# Mutations in a nanobody designed against a restriction endonuclease fold toxin

The target was a bacterial restriction endonuclease fold toxin.

Target sequence: MTASAQVRDLAARGKTREAADVHYEDMVRARTGGTSQMINGREVDVVTSDALIQVKRTMTAVNRPKNFLSKSTRNQIKATLSSADEMGVRAEFWFKYGVHRDVRSYIEGKGGIVVTGFGD

Starting nanobody, numbered sequentially along the chain: EVQLVESGGGLVQPGGSLRLSCAASGFTLSDYNMSWVRQAPGKGLEWIGRIYRGGIIIYNPSLKSLVTISRDNSKNTLYLQMNSLRAEDTATYYCATDSGDYRGNAIDYWGQGTTVTVSS

Predicted starting complex, target first:
Amino acid sequence: MTASAQVRDLAARGKTREAADVHYEDMVRARTGGTSQMINGREVDVVTSDALIQVKRTMTAVNRPKNFLSKSTRNQIKATLSSADEMGVRAEFWFKYGVHRDVRSYIEGKGGIVVTGFGD
Amino acid sequence: EVQLVESGGGLVQPGGSLRLSCAASGFTLSDYNMSWVRQAPGKGLEWIGRIYRGGIIIYNPSLKSLVTISRDNSKNTLYLQMNSLRAEDTATYYCATDSGDYRGNAIDYWGQGTTVTVSS
Repeated sequence: MTASAQVRDLAARGKTREAADVHYEDMVRARTGGTSQMINGREVDVVTSDALIQVKRTMTAVNRPKNFLSKSTRNQIKATLSSADEMGVRAEFWFKYGVHRDVRSYIEGKGGIVVTGFGD
Repeated sequence: EVQLVESGGGLVQPGGSLRLSCAASGFTLSDYNMSWVRQAPGKGLEWIGRIYRGGIIIYNPSLKSLVTISRDNSKNTLYLQMNSLRAEDTATYYCATDSGDYRGNAIDYWGQGTTVTVSS
């Protein structure tokens, strides 16, 4: 199933938020030339020759930093960083709507790169 | 002096299999991310897959079922196994270091290529 077909299918089934998430991820893939890949058992939204990129399209990262940094999200961030280190590449986290300073500090403090401002 | 030499190409029947080799000299292959790419006559470059220096391998999703990348560090050699070959797989096949995305990464070294022709 192509990326456009996936977006249309989600929208047709009333999953508008999920469709928007996939659409934004596709924009990042087109921008970077990367592809979605399973790395160490975890999906990474965009993998390029020099980066593992996780894409976030949520206002929770802006408005509710403690909620965003749940155990699940912290585990995803740590796993992405660990895989990137193993692969010799950067770990990047792209936020469509921006990011609260506490979330940025958490990611950057672990060696990750925060990217904002794409696709406004 | 840094060199990458591809070999193993030739004429193969549709449905056949072929293993390509990429012998590296002047550097240690496992210290770099390595890619296989191909170029069909009159077409642009198509990325096949990449092995990262930590040993993780990713593939172009459209080719994943047809190809397998491996590396033998004791021989400083990268391999591309291709199965179920079809006429559209006719191309010159290259190995390369850190084959780029749009970010303008460091200059890659390319081999001269080995030509695969799939014809009945």

All structures and binding effects described here were predicted by computation, and none was measured experimentally.

(1) The first variant combined Tyr52Arg in CDR2 with Tyr102Glu in CDR3. Tyr52 had hydrogen-bonded to the backbone of target Thr48 and rested against Ser49, Met87 and Val89, while Tyr102 only grazed target Arg31, Thr32, Gly33 and Trp94. The variant ranked lower than the starting nanobody, which remained the working design. No reliable binding arrangement emerged. A charged arginine may have suited the nonpolar Met87 and Val89 poorly, although the two mutations could not be separated.

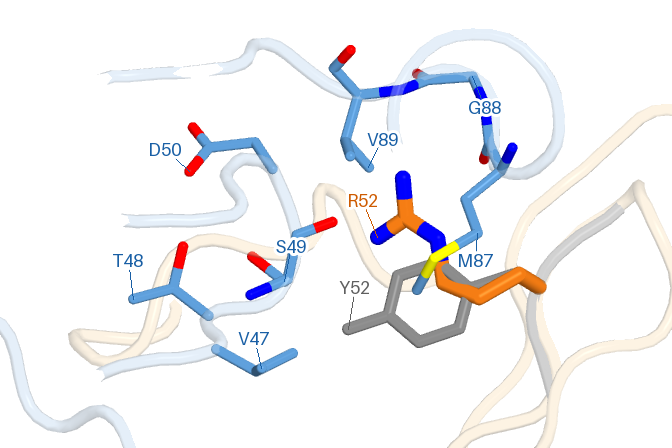
Tyr52Arg overlaid on the earlier pose, with the old side chain gray, the new one orange and target residues, including Thr48, Met87 and Val89, blue. Here and below, any dashes link polar atoms that lie close in one sampled model; some don't hold up in repeat predictions, and the text doesn't count them.

(2) Tyr52Phe, which kept the ring but removed its hydroxyl, was paired with Asp101Arg in CDR3. Asp101 had made marginal contact with target Thr32, Ser49 and Asp50. Predicted affinity decreased, and the nanobody could not be placed with confidence. A phenylalanine side chain cannot hydrogen-bond to the target backbone as tyrosine can, which offered a plausible explanation, though Arg101 may have contributed.

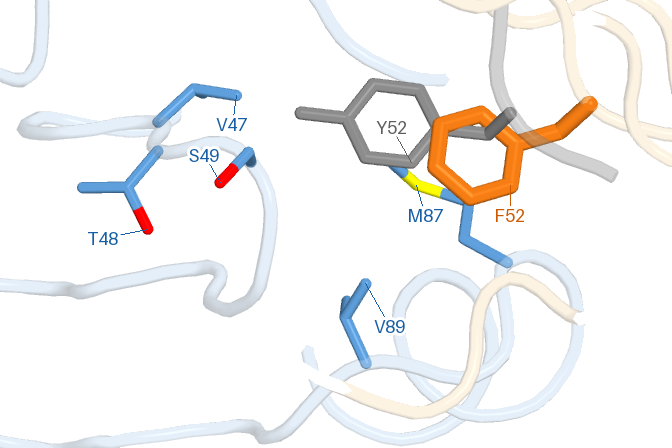
Tyr52Phe beside target Thr48, Ser49, Met87 and Val89.

(3) Arg53Leu and Gly54Val made two CDR2 positions hydrophobic. Arg53 had lightly touched target Met87 and Gly88, and Gly54 had just reached target Glu86. The pair was inferior by the score and left the binding mode uncertain. Neither new side chain could hydrogen-bond to the nearby target backbone, a possible drawback at this site.

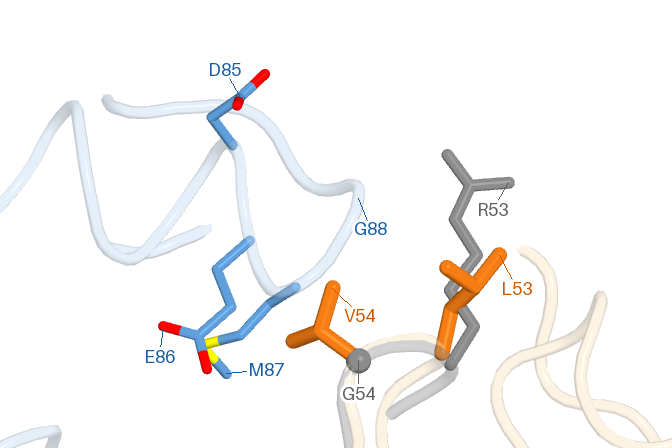
Arg53Leu and Gly54Val superimposed on the earlier pose, near target Glu86, Met87 and Gly88.

(4) Ile56Phe enlarged a CDR2 side chain that had lain against target Ile39, Glu86 and Met87. The predicted effect was negative. With no dependable model of the complex, the cause was unclear, though the ring may have fitted poorly with the surrounding loops as they then stood.

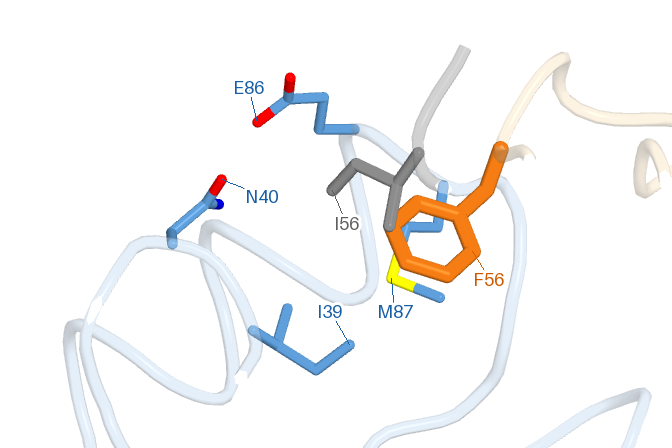
Ile56Phe with target Ile39, Asn40, Glu86 and Met87.

(5) Arg53Tyr and Arg103Gln removed two positive charges. Arg53 had skimmed target Met87 and Gly88, and Arg103 in CDR3 had only brushed target Thr32. This variant ranked lower and had no well-defined position on the target. Such slight original contacts did not explain the loss.

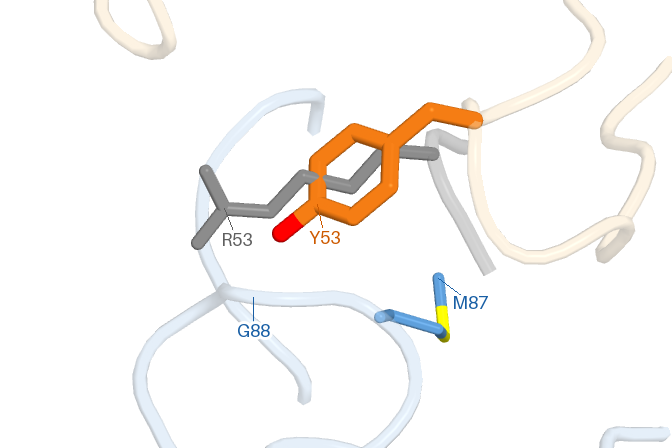
Arg53Tyr next to target Met87 and Gly88.

(6) Asn33Val in CDR1 was combined with Ala106Phe in CDR3. Asn33 had formed a hydrogen bond to the backbone of target Ser49, whereas Ala106 had no persistent target contact. Predicted affinity increased, and the variant became the working design. Val33 sat against Ser49, while Phe106 made no steady contact. Elsewhere, binder Asp98 settled against Ser49 and binder Tyr102 gained a hydrogen bond to target Glu92. The benefit may therefore have come indirectly, through better seating of CDR3, but neither mutation could be credited alone.

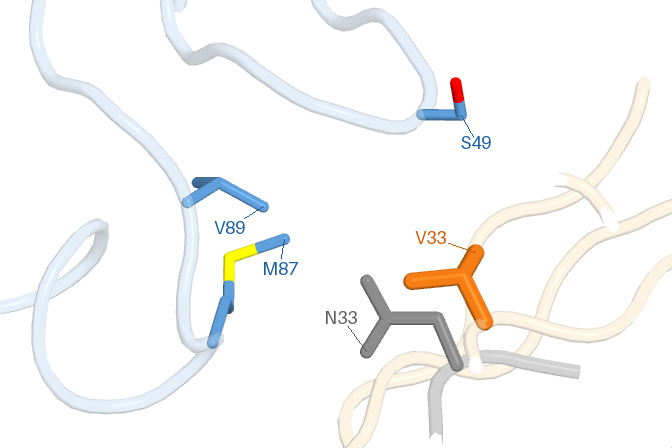
Asn33Val near target Ser49, Met87 and Val89.

(7) Tyr52Asn and Asp98Thr altered two residues bordering target Ser49. Tyr52 had also engaged target Thr48, Met87 and Val89, and Asp98 had both touched and hydrogen-bonded to Ser49. The variant ranked far lower than the working design, and no credible complex was obtained. Asparagine lacks the reach and flat nonpolar surface of tyrosine. Together with variants 1 and 2, this suggested that position 52 needed both ring and hydroxyl, although each variant carried a second mutation.

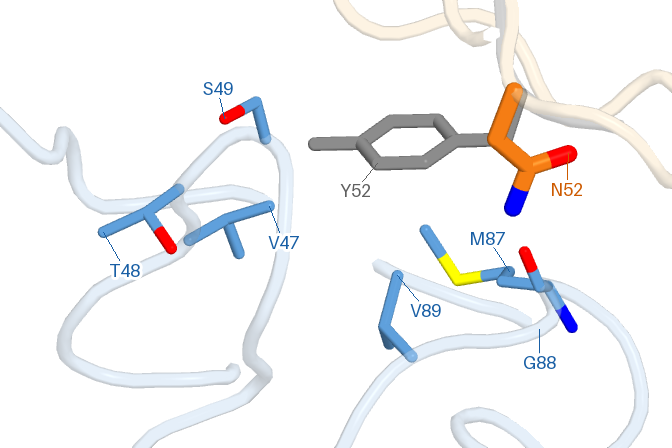
Tyr52Asn overlaid on the earlier pose, among target Thr48, Ser49, Met87 and Val89.

(8) Ile58Leu moved the branch point of a CDR2 side chain that had contacted target Gln37 and Val47. The result was inferior by the score, with the nanobody's placement unresolved. Because the two residues are similar in size and hydrophobicity, the loss probably reflected a preference for the shape of isoleucine.

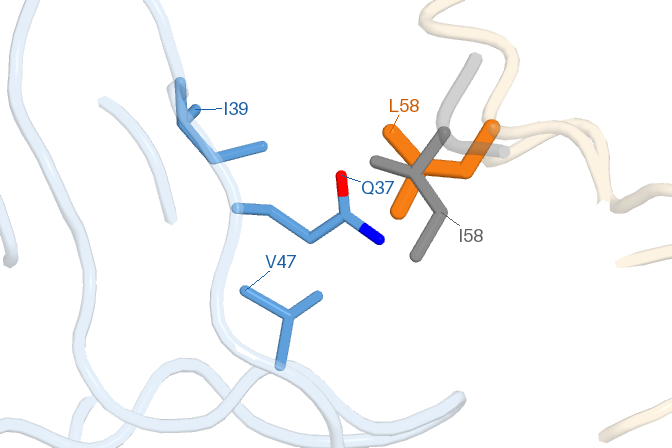
Ile58Leu alongside target Gln37, Ile39 and Val47.

(9) Ile56His was introduced with Tyr102Ile. Ile56 had rested on target Ile39, Glu86 and Met87, while Tyr102 by now lay against target Thr32, Glu92 and Trp94 and hydrogen-bonded to Glu92. Predicted affinity decreased sharply, and the new contacts could not be assigned reliably. Isoleucine could not reproduce the tyrosine's hydrogen bond, and histidine brought polarity to a largely nonpolar patch. Either change may have been costly.

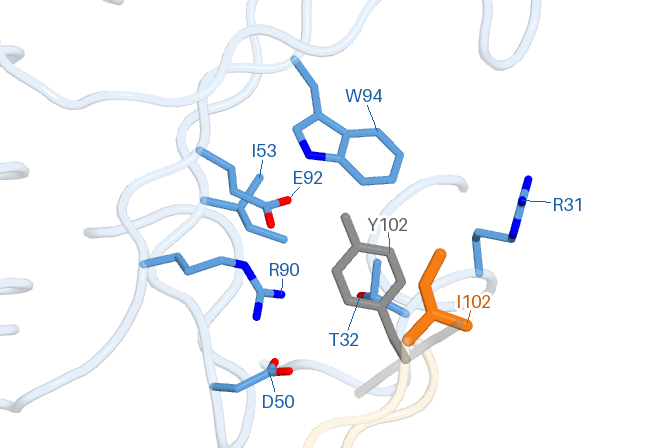
Tyr102Ile with target residues including Thr32, Glu92 and Trp94.

(10) Gly100Ala and Asp101Ser changed adjacent CDR3 residues. The Gly100 backbone had hydrogen-bonded to target Ser49, and Asp101 had sat close to the like-charged target Asp50. The ranking was essentially unchanged, so the working design was kept. Both new residues only grazed Ser49 and Asp50. Binder Val33 and Asp98 lost their packing against Ser49, and Tyr102 lost its bond to target Glu92. Relief of charge repulsion may have offset these losses.

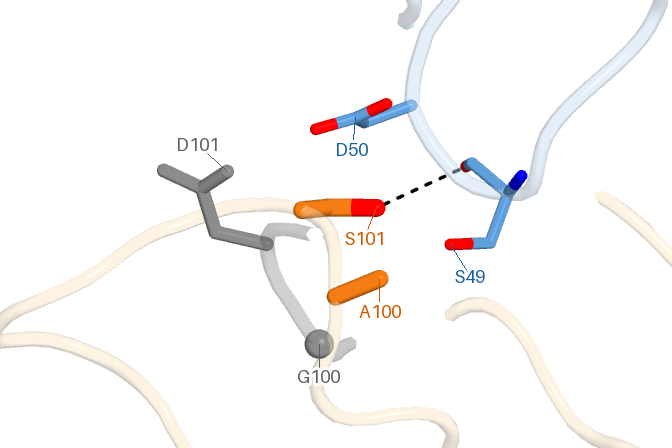
Gly100Ala and Asp101Ser near target Ser49 and Asp50, with the earlier binder overlaid on the new pose.

(11) Ile56Val shortened the side chain lying on target Ile39, Glu86 and Met87, and Asp101Arg reversed the charge beside target Asp50. The predicted effect was roughly neutral, and neither mutation was retained. Val56 kept only the Met87 contact, and Arg101 found no steady partner. Binder Tyr102 also lost its packing against target Thr32 and its bond to Glu92. Charge reversal thus produced no salt bridge, and any gain from reduced repulsion may have been cancelled by the lost contacts.

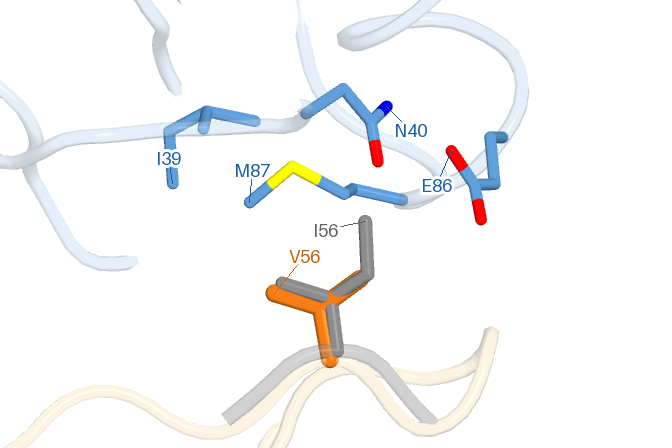
Ile56Val beside target Ile39, Glu86 and Met87.

(12) Val33Asn restored the original CDR1 residue, and Ile56Tyr placed a hydroxyl-bearing ring in CDR2. Val33 had leaned on target Ser49, and Ile56 on target Ile39, Glu86 and Met87. The variant was far inferior by the score and yielded no trustworthy binding geometry. The reversion may have undone part of the gain in variant 6, and tyrosine may have fitted poorly in this setting.

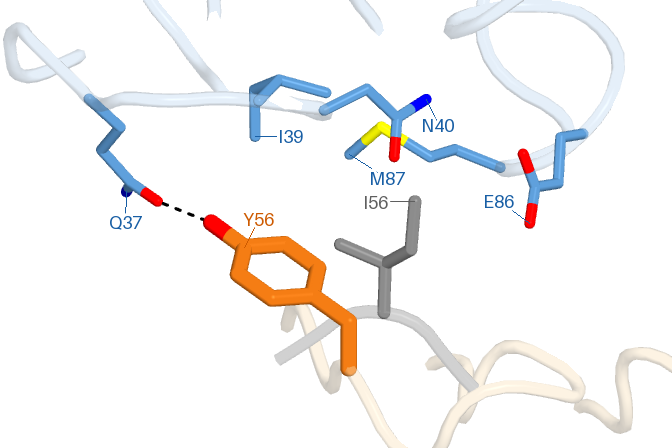
Ile56Tyr near target Gln37, Ile39, Glu86 and Met87.

(13) Gly54Thr added a small polar side chain where glycine had scarcely reached target Glu86 and Met87. The variant ranked higher and became the working design. Thr54 fitted against both residues and hydrogen-bonded to the Glu86 backbone. The backbones of binder Asp101 and Tyr102 gained bonds to target Asp50, although Ile56 lost its contact with target Ile39. Threonine probably helped by combining packing with a hydroxyl, which the similarly sized valine in the double mutant of variant 3 had lacked.

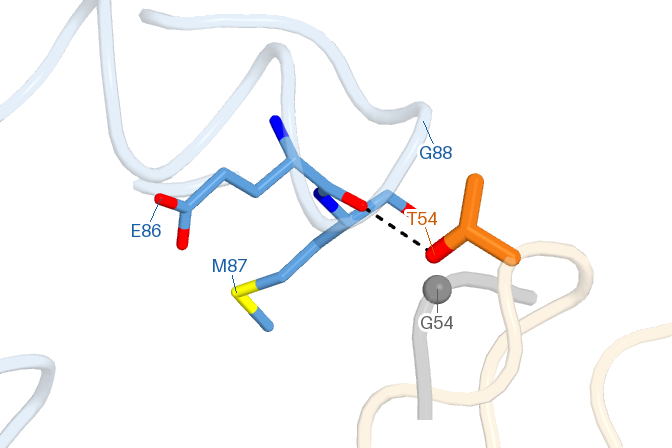
Gly54Thr with target Glu86, Met87 and Gly88.

(14) Val33Asn was next paired with Gly100Phe. In the working design, Val33 touched target Ser49 only lightly, and the Gly100 backbone hydrogen-bonded to it. The predicted effect was strongly negative. Asn33 regained its bond to the Ser49 backbone and Phe100 preserved the bond made by glycine, but binder Asp101 and Tyr102 lost their backbone bonds to target Asp50. Either mutation may have disturbed the seating of CDR3, and the restored hydrogen bond evidently did not compensate.

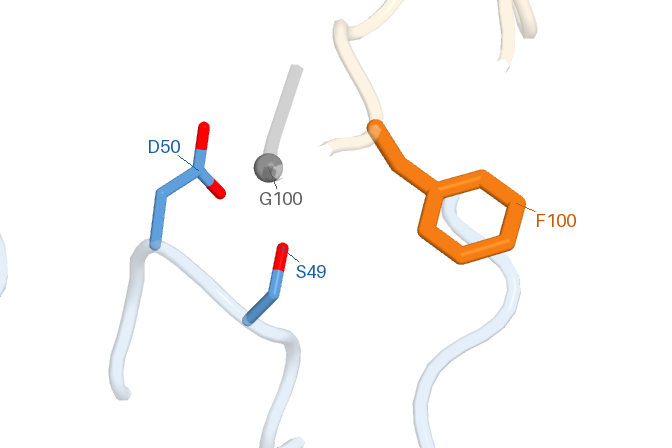
Gly100Phe next to target Ser49 and Asp50.

(15) Asp101Leu replaced a residue whose backbone had hydrogen-bonded to target Asp50 even as their negative charges lay close together. Predicted affinity stayed about the same, and the working design was retained. Leu101 merely brushed target Thr32, and the backbone bonds from binder positions 101 and 102 to Asp50 disappeared. Removing the repulsion again appeared to be balanced by the loss of useful contacts.

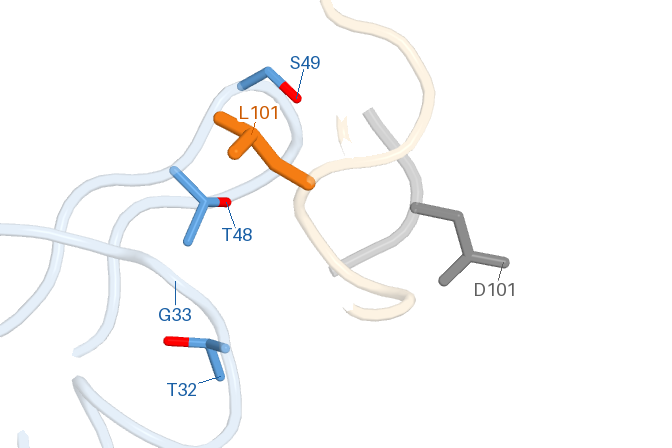
Asp101Leu near target Thr32, Gly33, Thr48 and Ser49, with the earlier binder superimposed on the new pose.

(16) Ile56Phe was combined with Asp98Lys. At this stage Ile56 rested only on target Met87, and Asp98 lay against target Ser49. The variant was superior by the score, and both mutations were carried forward. Phe56 spanned target Ile39, Glu86 and Met87, whereas Lys98 made only glancing contact with Ser49. Binder Asp101 gained a salt bridge to target Arg90, and Tyr102 lost its backbone bond to target Asp50. Since Ile56Phe alone had ranked lower in variant 4, its effect may have depended on context, with the ring recovering the Ile39 contact lost after Gly54Thr. The gain could also have come from Lys98.

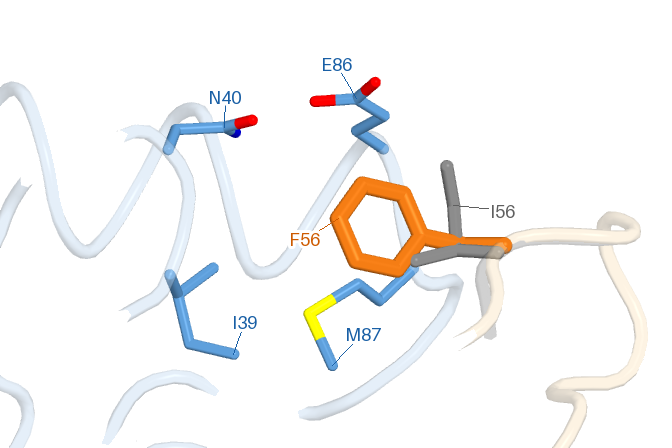
Ile56Phe among target Ile39, Asn40, Glu86 and Met87.

(17) Ser99Thr and Tyr102Arg both altered CDR3. Ser99 had no lasting target contact, whereas Tyr102 had lain against target Thr32, Glu92 and Trp94 and hydrogen-bonded to Glu92. Predicted affinity increased, and the variant became the working design. Thr99 made no steady contact and Arg102 only skimmed target Asp50, but the nanobody shifted on the target. Salt bridges formed from binder Lys98 to target Asp50 and from binder Arg103 to target Glu92, and the Gly104 backbone bonded to target Ser49. Binder Asp101 lost its links to Asp50 and Arg90. The gain probably arose from this new pairing of charges, with little direct contribution from the mutated side chains.

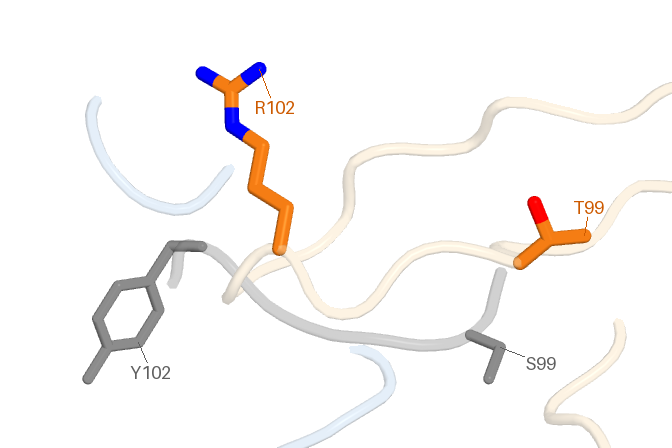
Ser99Thr and Tyr102Arg, with the earlier binder overlaid on the new pose and no target residue near enough to be drawn.

Variant 17 was the best design overall and ranked far higher than the starting nanobody. It carried Asn33Val, Gly54Thr, Ile56Phe, Asp98Lys, Ser99Thr, Tyr102Arg and Ala106Phe, and its interface was predicted with confidence.

Final sequence: EVQLVESGGGLVQPGGSLRLSCAASGFTLSDYVMSWVRQAPGKGLEWIGRIYRTGFIIYNPSLKSLVTISRDNSKNTLYLQMNSLRAEDTATYYCATKTGDRRGNFIDYWGQGTTVTVSS

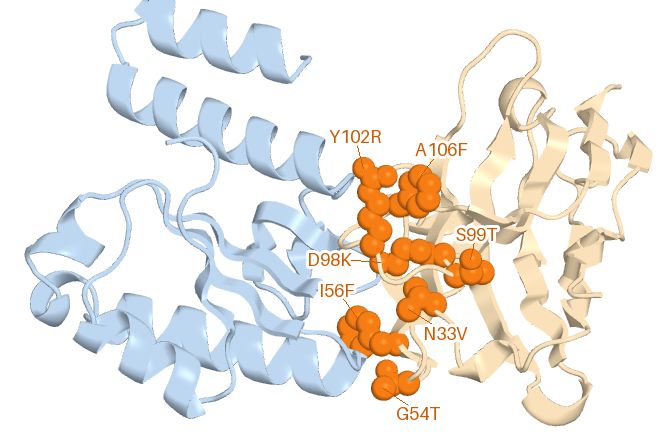
The final complex, with the target pale blue, the binder pale orange and side chains that differ from the start shown as orange spheres.

Taken together, the predictions favored a CDR2 that combined nonpolar packing around target Met87 with hydrogen bonds to the target backbone. Tyrosine at position 52 supplied a ring for Met87 and Val89 and a bond to Thr48. Arginine at 53 reached the backbone of target Gly88, and a small hydroxyl-bearing threonine at 54 bonded to those of Glu86 and Met87. Position 56 suited a hydrophobic residue able to span target Ile39 and Met87, with the preferred size apparently depending on the rest of the binder, while position 58 favored isoleucine against target Gln37. Binder Trp47 also contacted Gln37, and binder Val33 and Arg50 rested on target Ser49.

In CDR3, the predictions favored positive side chains placed to meet the target's acids: Lys98 at Asp50, and Arg103 at Glu92 and against Trp94, despite the nearby target Arg90. Binder Gly104 added backbone bonds to target Ser49 and Asp50, and the polar Asn105 bonded to the backbone of target Thr32, Gly33 and Ser49. Variants that removed the negative charge at binder position 101 brought no net predicted gain. The predictions argued against leucine at 58 and, on the less certain evidence of paired mutations, against replacing Tyr52 or Arg53, restoring Asn33, or placing a polar ring at 56 or a bulky residue at 100.